# Shaping a minibinder against acyl carrier protein

The target was a bacterial acyl carrier protein: MTEMTSEVKKNIRTMVYEYFSGECDIDIKDITDATNIIEDLEGDSLMLLSLLEQVRKKYGLSVELKTLGKHLMKKPAETIGQVIALTIGIVEHGDNIINIEL

The starting design was an 85-residue minibinder: NEKEREKKFRYLKFYLYIYLFEEVMDTPLSDEETFELAKEAIKELKKEFGGEEDPVYALIFSDETIEELAEEFVELVRKYRARRQ

Modelled complex:
Amino acid sequence: MTEMTSEVKKNIRTMVYEYFSGECDIDIKDITDATNIIEDLEGDSLMLLSLLEQVRKKYGLSVELKTLGKHLMKKPAETIGQVIALTIGIVEHGDNIINIEL
Amino acid sequence: NEKEREKKFRYLKFYLYIYLFEEVMDTPLSDEETFELAKEAIKELKKEFGGEEDPVYALIFSDETIEELAEEFVELVRKYRARRQ
Repeated sequence: MTEMTSEVKKNIRTMVYEYFSGECDIDIKDITDATNIIEDLEGDSLMLLSLLEQVRKKYGLSVELKTLGKHLMKKPAETIGQVIALTIGIVEHGDNIINIEL
Repeated sequence: NEKEREKKFRYLKFYLYIYLFEEVMDTPLSDEETFELAKEAIKELKKEFGGEEDPVYALIFSDETIEELAEEFVELVRKYRARRQ
């Protein structure tokens, strides 16, 4: 299990910003934590799926897509900031994320 | 209001598709097999949302909507497979 430090959180934040900047072809300075993934970036589920696969691979995680999808239908991550918080939660807690308030 | 409900519906669909992808990521299914699998998976998932009070959940799990979502999911799976070639 990856130890959750300030450095890991910073790396996750940078990874998410760089990911959406690259996938959406938007200057990173035009993205904020308040940016909406669908409304502002025209993101689709494949874009998030790809991010989740990168996170699982980088941190050696086994969290299931069914677990995440079901949780997110109840408490959607809509903004970049919420995706960062979700990613931190997944890295710290794995499948137990459904039991953690973000 | 209607705009907020439509926004919530779009995010529900967005994450429903994440849920569904686990069934198809590594399995080469036909479009018809994918469609039927999606319908069955959404029907099973509906059982876990019986306690949700927002009427948008009743909408997304209605029989008509399930068919529409399954059709859209087939197209999304096609796009996914095309990206990975």

The site combined hydrophobic target residues, including Leu46, Leu48, Leu49, Leu65, Leu72 and Met73, with charged ones such as Glu39, Lys66, Lys70 and Glu78. The binder laid helix 1 across it, with helices 2 and 3 near target Met73 and helix 4 near target Leu46.

All structures here were computed, and each change was judged from a prediction, not a measurement. Every mutant was built on the working design, meaning the best so far. Residues belong to the binder unless labelled as the target's.

## Helix 1 and its flanks

Glu52→Arg/Tyr57→His was predicted to bind more weakly than the start. Position 52 only grazed target Lys74 either way, whereas Tyr57 had hydrogen-bonded to the backbone of target Met73. The shorter histidine lost that bond, the likelier cause.

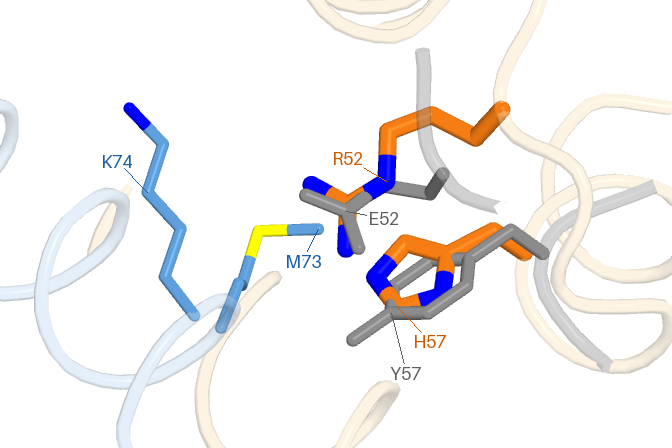
Tyr57→His and Glu52→Arg beside target Met73 and Lys74, with old side chains gray, new ones orange and target residues blue. These views use one predicted model apiece and draw its polar contacts as dashes; a bond that most other predictions lack is treated as absent in the text.

Phe14→Met/Tyr80→Phe tightened predicted binding and became the working design. Both residues kept their partners: target Ile38, Asp44, Ser45 and Leu48 for Met14, and target Leu46 and Leu49 for Phe80. Flexible methionine may have settled in better, or removing a hydroxyl may have suited the leucines, but neither substitution was tested alone.

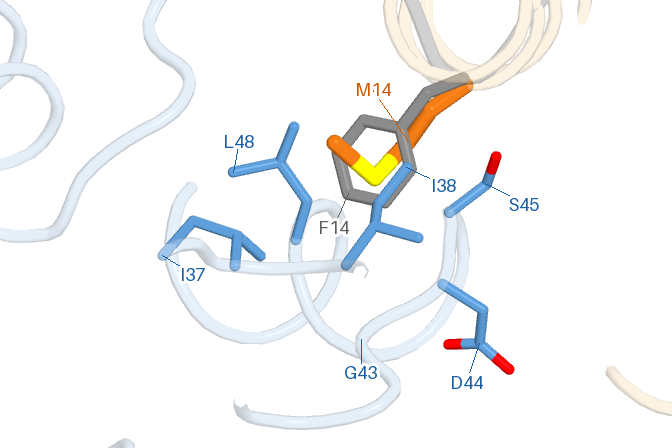
Phe14→Met among target Ile38, Asp44, Ser45 and Leu48.

With Leu45→Val/Tyr57→Ile, modelled binding became far weaker. Position 45 shifted from target Lys70 to target Met73, while Ile57 made no lasting contact. The tyrosine's hydrogen bond was gone again, though the smaller valine may have added to the cost.

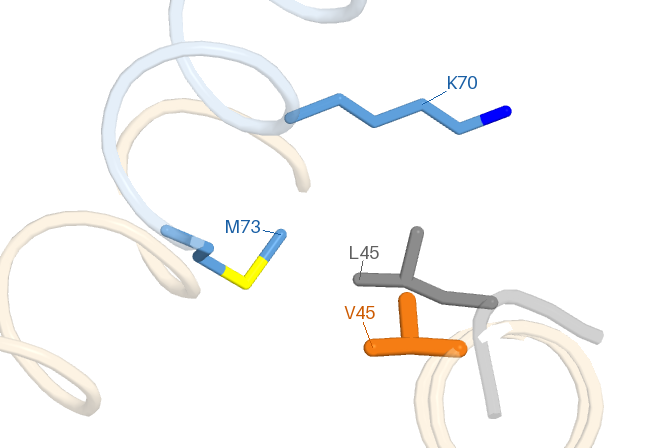
Leu45→Val near target Lys70 and Met73.

Tyr17→Met/Glu48→Asp left predicted affinity about the same and was not kept. Met17 still rested against target Ser45, and Asp48 preserved the salt bridge to target Lys70 despite its shorter reach.

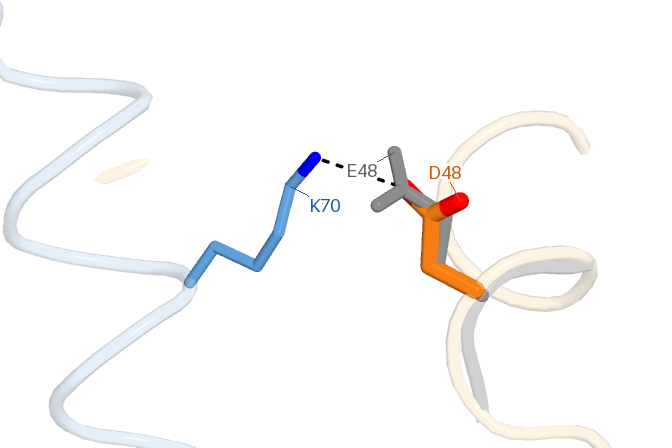
Glu48→Asp beside target Lys70.

Ile18→Met/Tyr57→Phe was expected to bind more weakly. Met18 traded target Leu49, Leu52 and Leu65 for target Leu68 and Leu72. Phe57 retained the ring but lacked the hydroxyl that had bonded to target Met73. Either change could explain the decline.

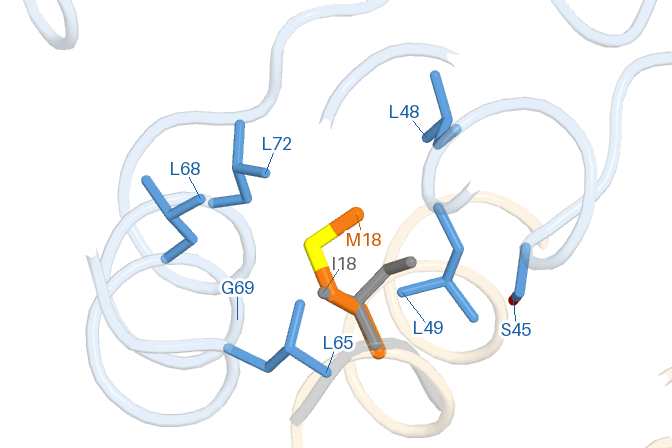
Ile18→Met among target Leu48, Leu49, Leu65, Leu68 and Leu72.

Predicted binding fell steeply with Tyr15→Trp/Tyr19→Asp, and the binder could not be placed reliably. Tyr15 had nestled among target Leu48, Leu72, Met73 and Pro76 and hydrogen-bonded to the backbone of target Ala77, while Tyr19 had covered target Lys66 and Gly69. Tryptophan may have been too bulky, and a small charged aspartate a poor replacement for a ring.

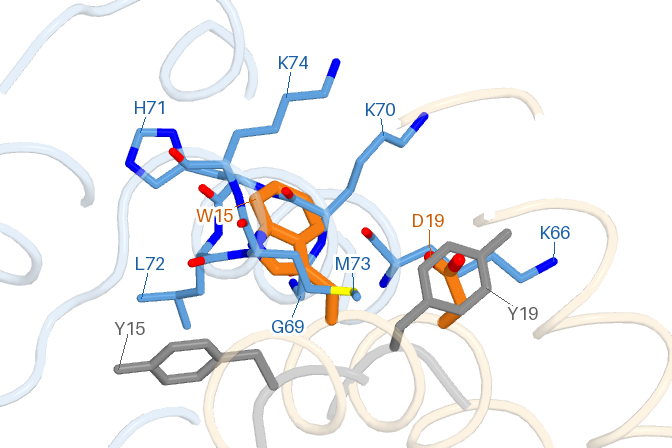
Tyr15→Trp and Tyr19→Asp laid onto the earlier design's pose, near target Lys66, Gly69, Leu72 and Met73.

## Around the target's Leu48 and Leu65

Met25→Leu/Arg84→His made little difference to computed binding, so the working design stood. Leu25 kept target Leu65 but let go of target Glu53, and His84 gave up arginine's salt bridge to that same glutamate. Those contacts seemed dispensable, as exposed charge pairs often are.

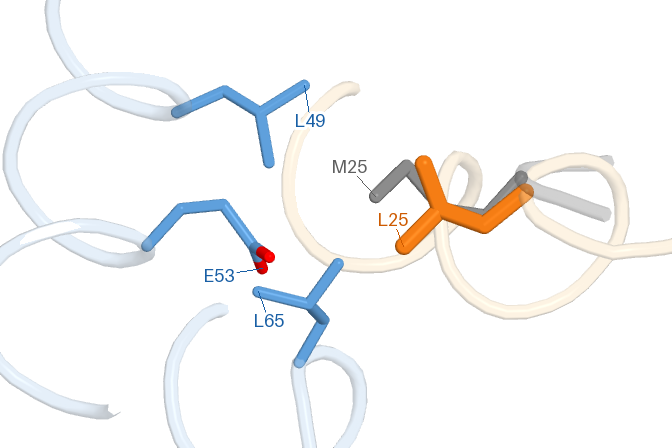
Met25→Leu near target Leu49, Glu53 and Leu65.

Glu22→Asp/Glu48→Ile was also predicted to bind about as tightly, and was set aside. Asp22 preserved the hydrogen bond to the backbone of target Leu65. Ile48 lost the salt bridge to target Lys70, suggesting that this charge pair contributed little too.

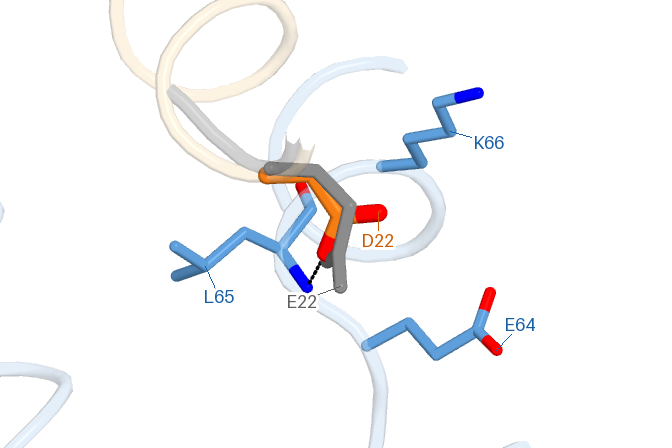
Glu22→Asp beside target Glu64, Leu65 and Lys66.

Tyr17→Leu/Ile18→Ala greatly weakened predicted binding. Ile18 had filled the space among target Leu48, Leu49, Leu52, Leu65 and Gly69, but alanine hardly reached the surface, and Leu17 only brushed target Ser45. Since position 17 had accepted methionine, lost hydrophobic bulk at 18 was the stronger suspect.

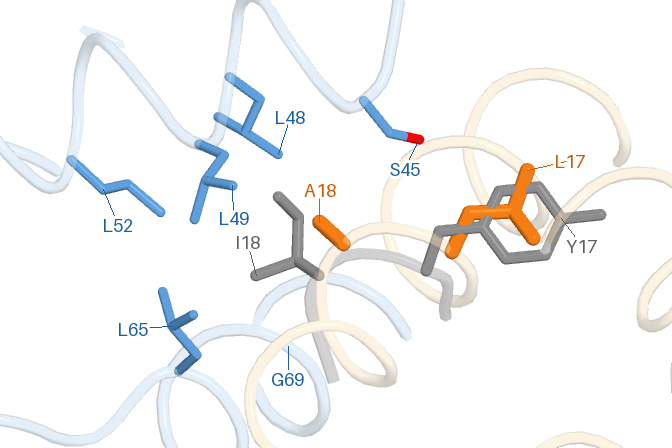
Ile18→Ala and Tyr17→Leu facing target Ser45, Leu48, Leu49, Leu52 and Leu65.

For Tyr15→Ile/Ile18→Val, the prediction was weaker binding. Ile15 lay against target Gly69 and Leu72 without the hydrogen bond to target Ala77, and Val18 retained only target Leu48. Both side chains were hydrophobic, but together they probably left the site underfilled.

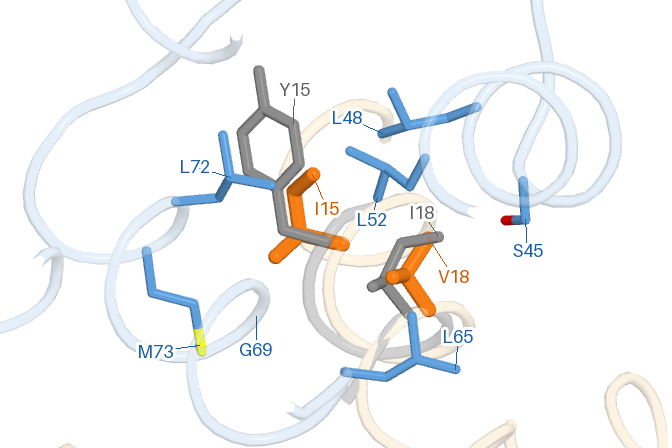
Tyr15→Ile and Ile18→Val near target Leu48, Leu65, Gly69 and Leu72.

Met14→Tyr/Leu16→Gln lowered the modelled affinity. Tyr14 lost both the contact with target Leu48 and the backbone hydrogen bond to target Ser45. Phenylalanine had managed both, so the added hydroxyl may have fitted poorly. Gln16 still met target Met73, but brought a polar amide to a greasy partner.

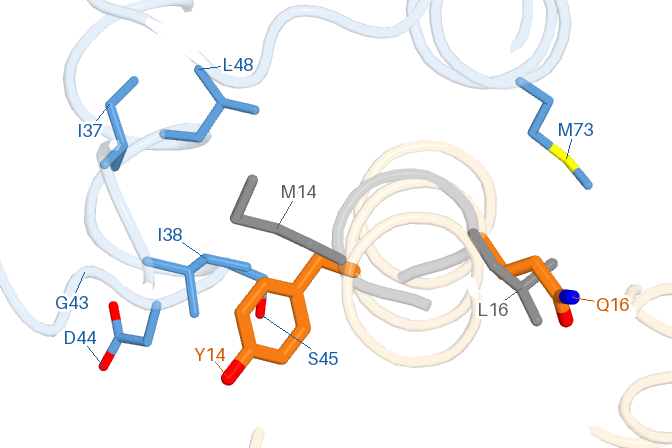
Met14→Tyr and Leu16→Gln with target Ile38, Asp44, Ser45, Leu48 and Met73.

## The patch around the target's Met73

Leu12→Tyr/Leu45→Gln was predicted to bind far more weakly. Position 12 moved from target Met73 to target Pro76, while Gln45 stayed against target Lys70. Replacing both leucines may have disturbed the hydrophobic cluster around that methionine, though the contacts alone did not explain so large a drop.

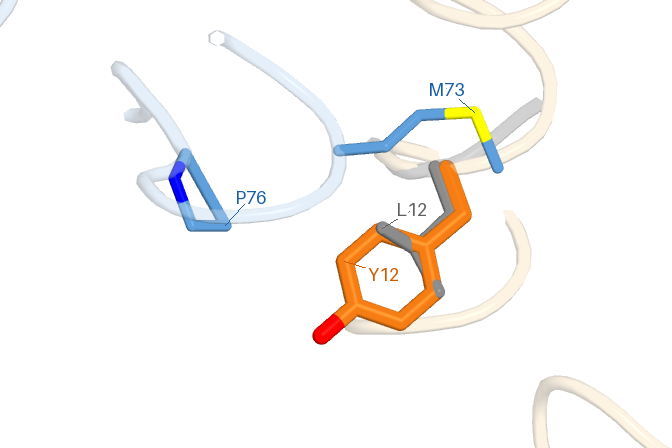
Leu12→Tyr near target Met73 and Pro76.

Expected binding held steady with Leu16→Ile/Arg83→Lys, which was not carried forward. Isoleucine maintained a hydrophobic contact with target Met73. Lys83 lost arginine's contact with target Leu46, apparently at little cost.

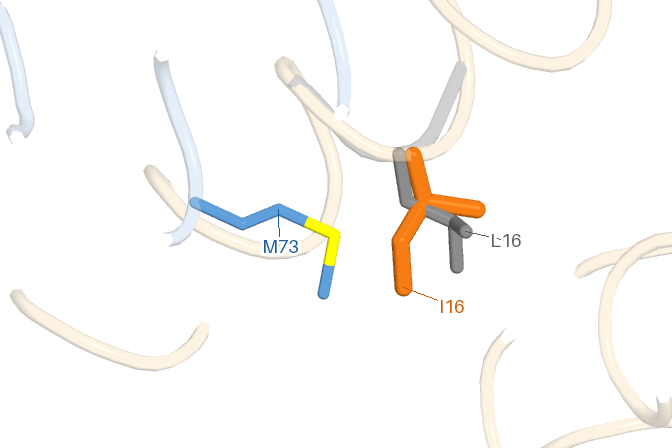
Leu16→Ile beside target Met73.

Lys7→Arg/Tyr15→Leu brought a large loss of predicted affinity. Arg7 gave up a hydrogen bond to target Asn36 and gained a salt bridge to target Glu39. Leu15 still touched target Leu72 and Met73, but lost target Leu48 and Pro76 and the bond to target Ala77. As before, tyrosine's shape and hydroxyl seemed hard to replace.

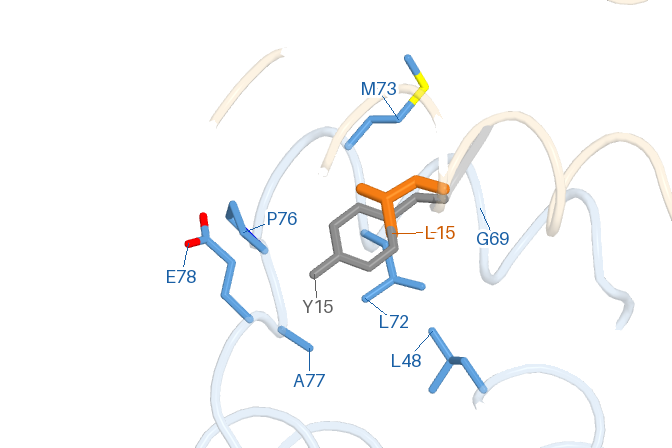
Tyr15→Leu among target Leu48, Leu72, Met73, Pro76 and Ala77.

Arg10→Lys/Phe49→Lys was computed to bind more weakly. Lys10 dropped the salt bridge to target Glu39. Phe49 had lain across target Lys70, Met73 and Lys74, whereas Lys49 held on to none of them, perhaps repelled by the lysines whose hydrocarbon stems a ring could use.

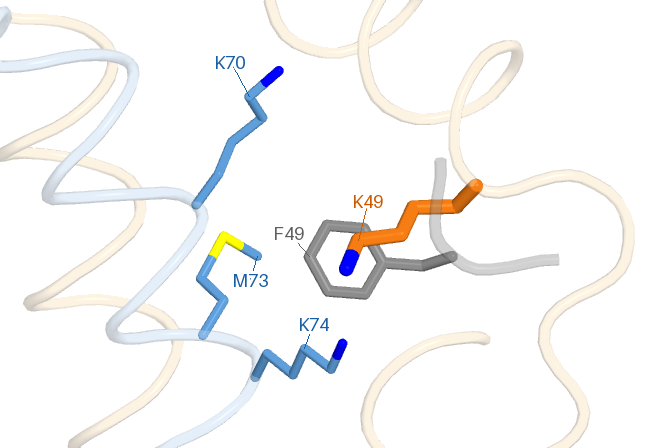
Phe49→Lys facing target Lys70, Met73 and Lys74.

## The ends of helix 1 and the charged rim

Phe21→His/Glu48→Arg sharply reduced predicted binding and left the binder's position uncertain. Phe21 had covered target Leu46 and Leu49, poor partners for polar histidine. Position 48 had tolerated losing its charge, but a positive one could repel target Lys70. Either might have been responsible.

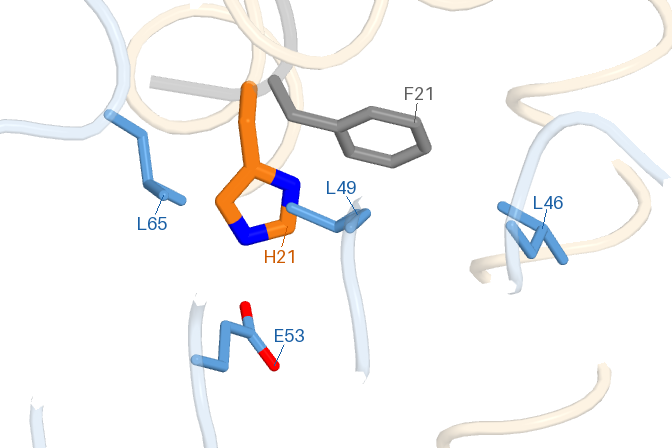
Phe21→His near target Leu46, Leu49, Glu53 and Leu65.

Glu22→Arg/Tyr57→Asp was likewise expected to bind much more weakly, with no trustworthy model of the complex. Arginine might have suited target Glu64, but its side chain could not accept a hydrogen bond from the backbone of target Leu65, and it would face target Lys66. Asp57 also removed the tyrosine that had bonded to target Met73.

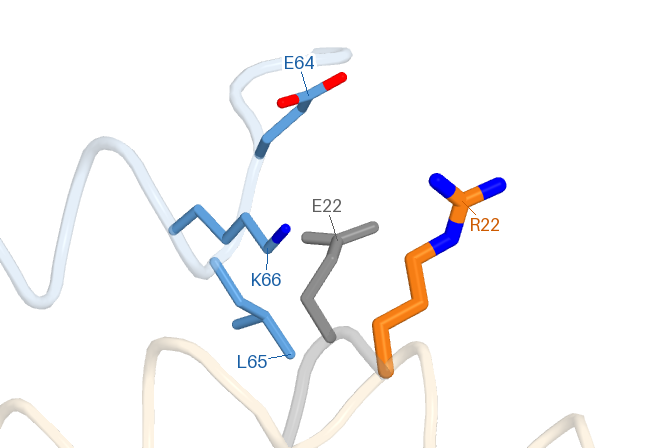
Glu22→Arg laid onto the earlier design's pose, beside target Glu64, Leu65 and Lys66.

With Leu16→Ala/Glu23→Arg, predicted affinity dropped a long way, and no dependable arrangement emerged. Judging from the old contacts, alanine would have left target Met73 less covered, while arginine would have turned a salt bridge with target Lys66 into repulsion.

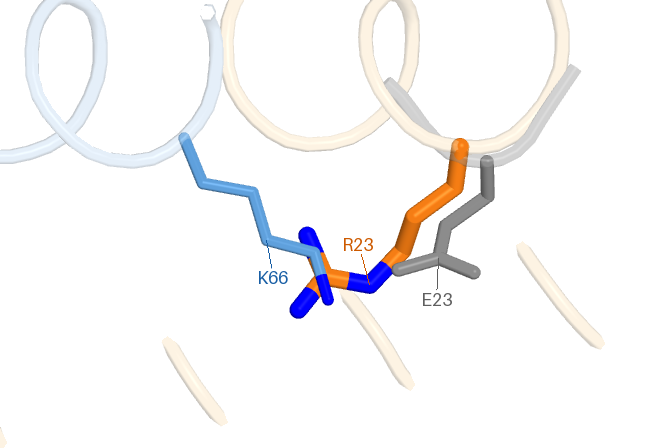
Glu23→Arg laid onto the earlier design's pose, beside target Lys66.

Lys7→Arg/Met25→Ile was predicted to bind more tightly and became the working design. Arg7 formed salt bridges with target Glu39 and Glu78, where lysine had bridged only the latter. Ile25 kept target Leu65 and exchanged target Glu53 for target Leu49, a better hydrophobic match. Either could have helped, and Arg7's presence here suggested that Leu15 had caused the loss in their earlier pairing.

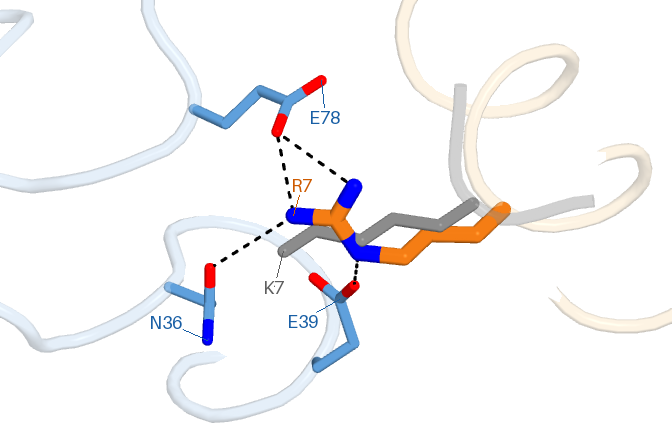
Lys7→Arg near target Asn36, Glu39 and Glu78.

## The whole interface

The best design carried Lys7→Arg/Phe14→Met/Met25→Ile/Tyr80→Phe and was predicted to bind far more tightly than the start, with a confidently modelled interface.

Its sequence was: NEKERERKFRYLKMYLYIYLFEEVIDTPLSDEETFELAKEAIKELKKEFGGEEDPVYALIFSDETIEELAEEFVELVRKFRARRQ

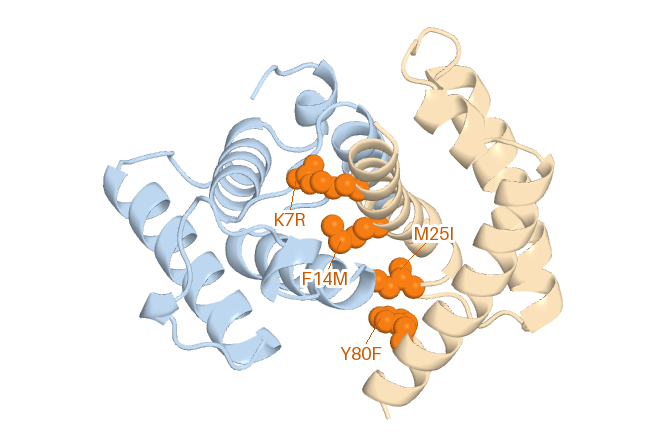
The final complex, with the target pale blue, the binder pale orange and side chains that differ from the start as orange spheres.

The predictions favored a closely fitted hydrophobic face on helix 1, although paired substitutions left each position's role an inference. That meant tyrosine at 15 to fill its pocket and bond to the target backbone, isoleucine at 18 among the target's leucines, methionine at 14 and phenylalanine at 21. Ile25 and Phe80 extended this face, while nonpolar residues at 12, 16 and 49 surrounded target Met73, with Leu45 alongside and Tyr57 bonding to the methionine's backbone.

At the rim, the predictions favored arginine at 7 facing target Glu39 and Glu78, and acids at 22 and 23 near target Lys66. Positions 83 and 84 were forgiving, as was 48 when acidic or nonpolar. The changes to avoid, on this computed evidence, were replacing Tyr15 or Tyr57, shrinking 16 or 18, adding polar groups to the hydrophobic contacts, and placing positive charges beside the target's lysines.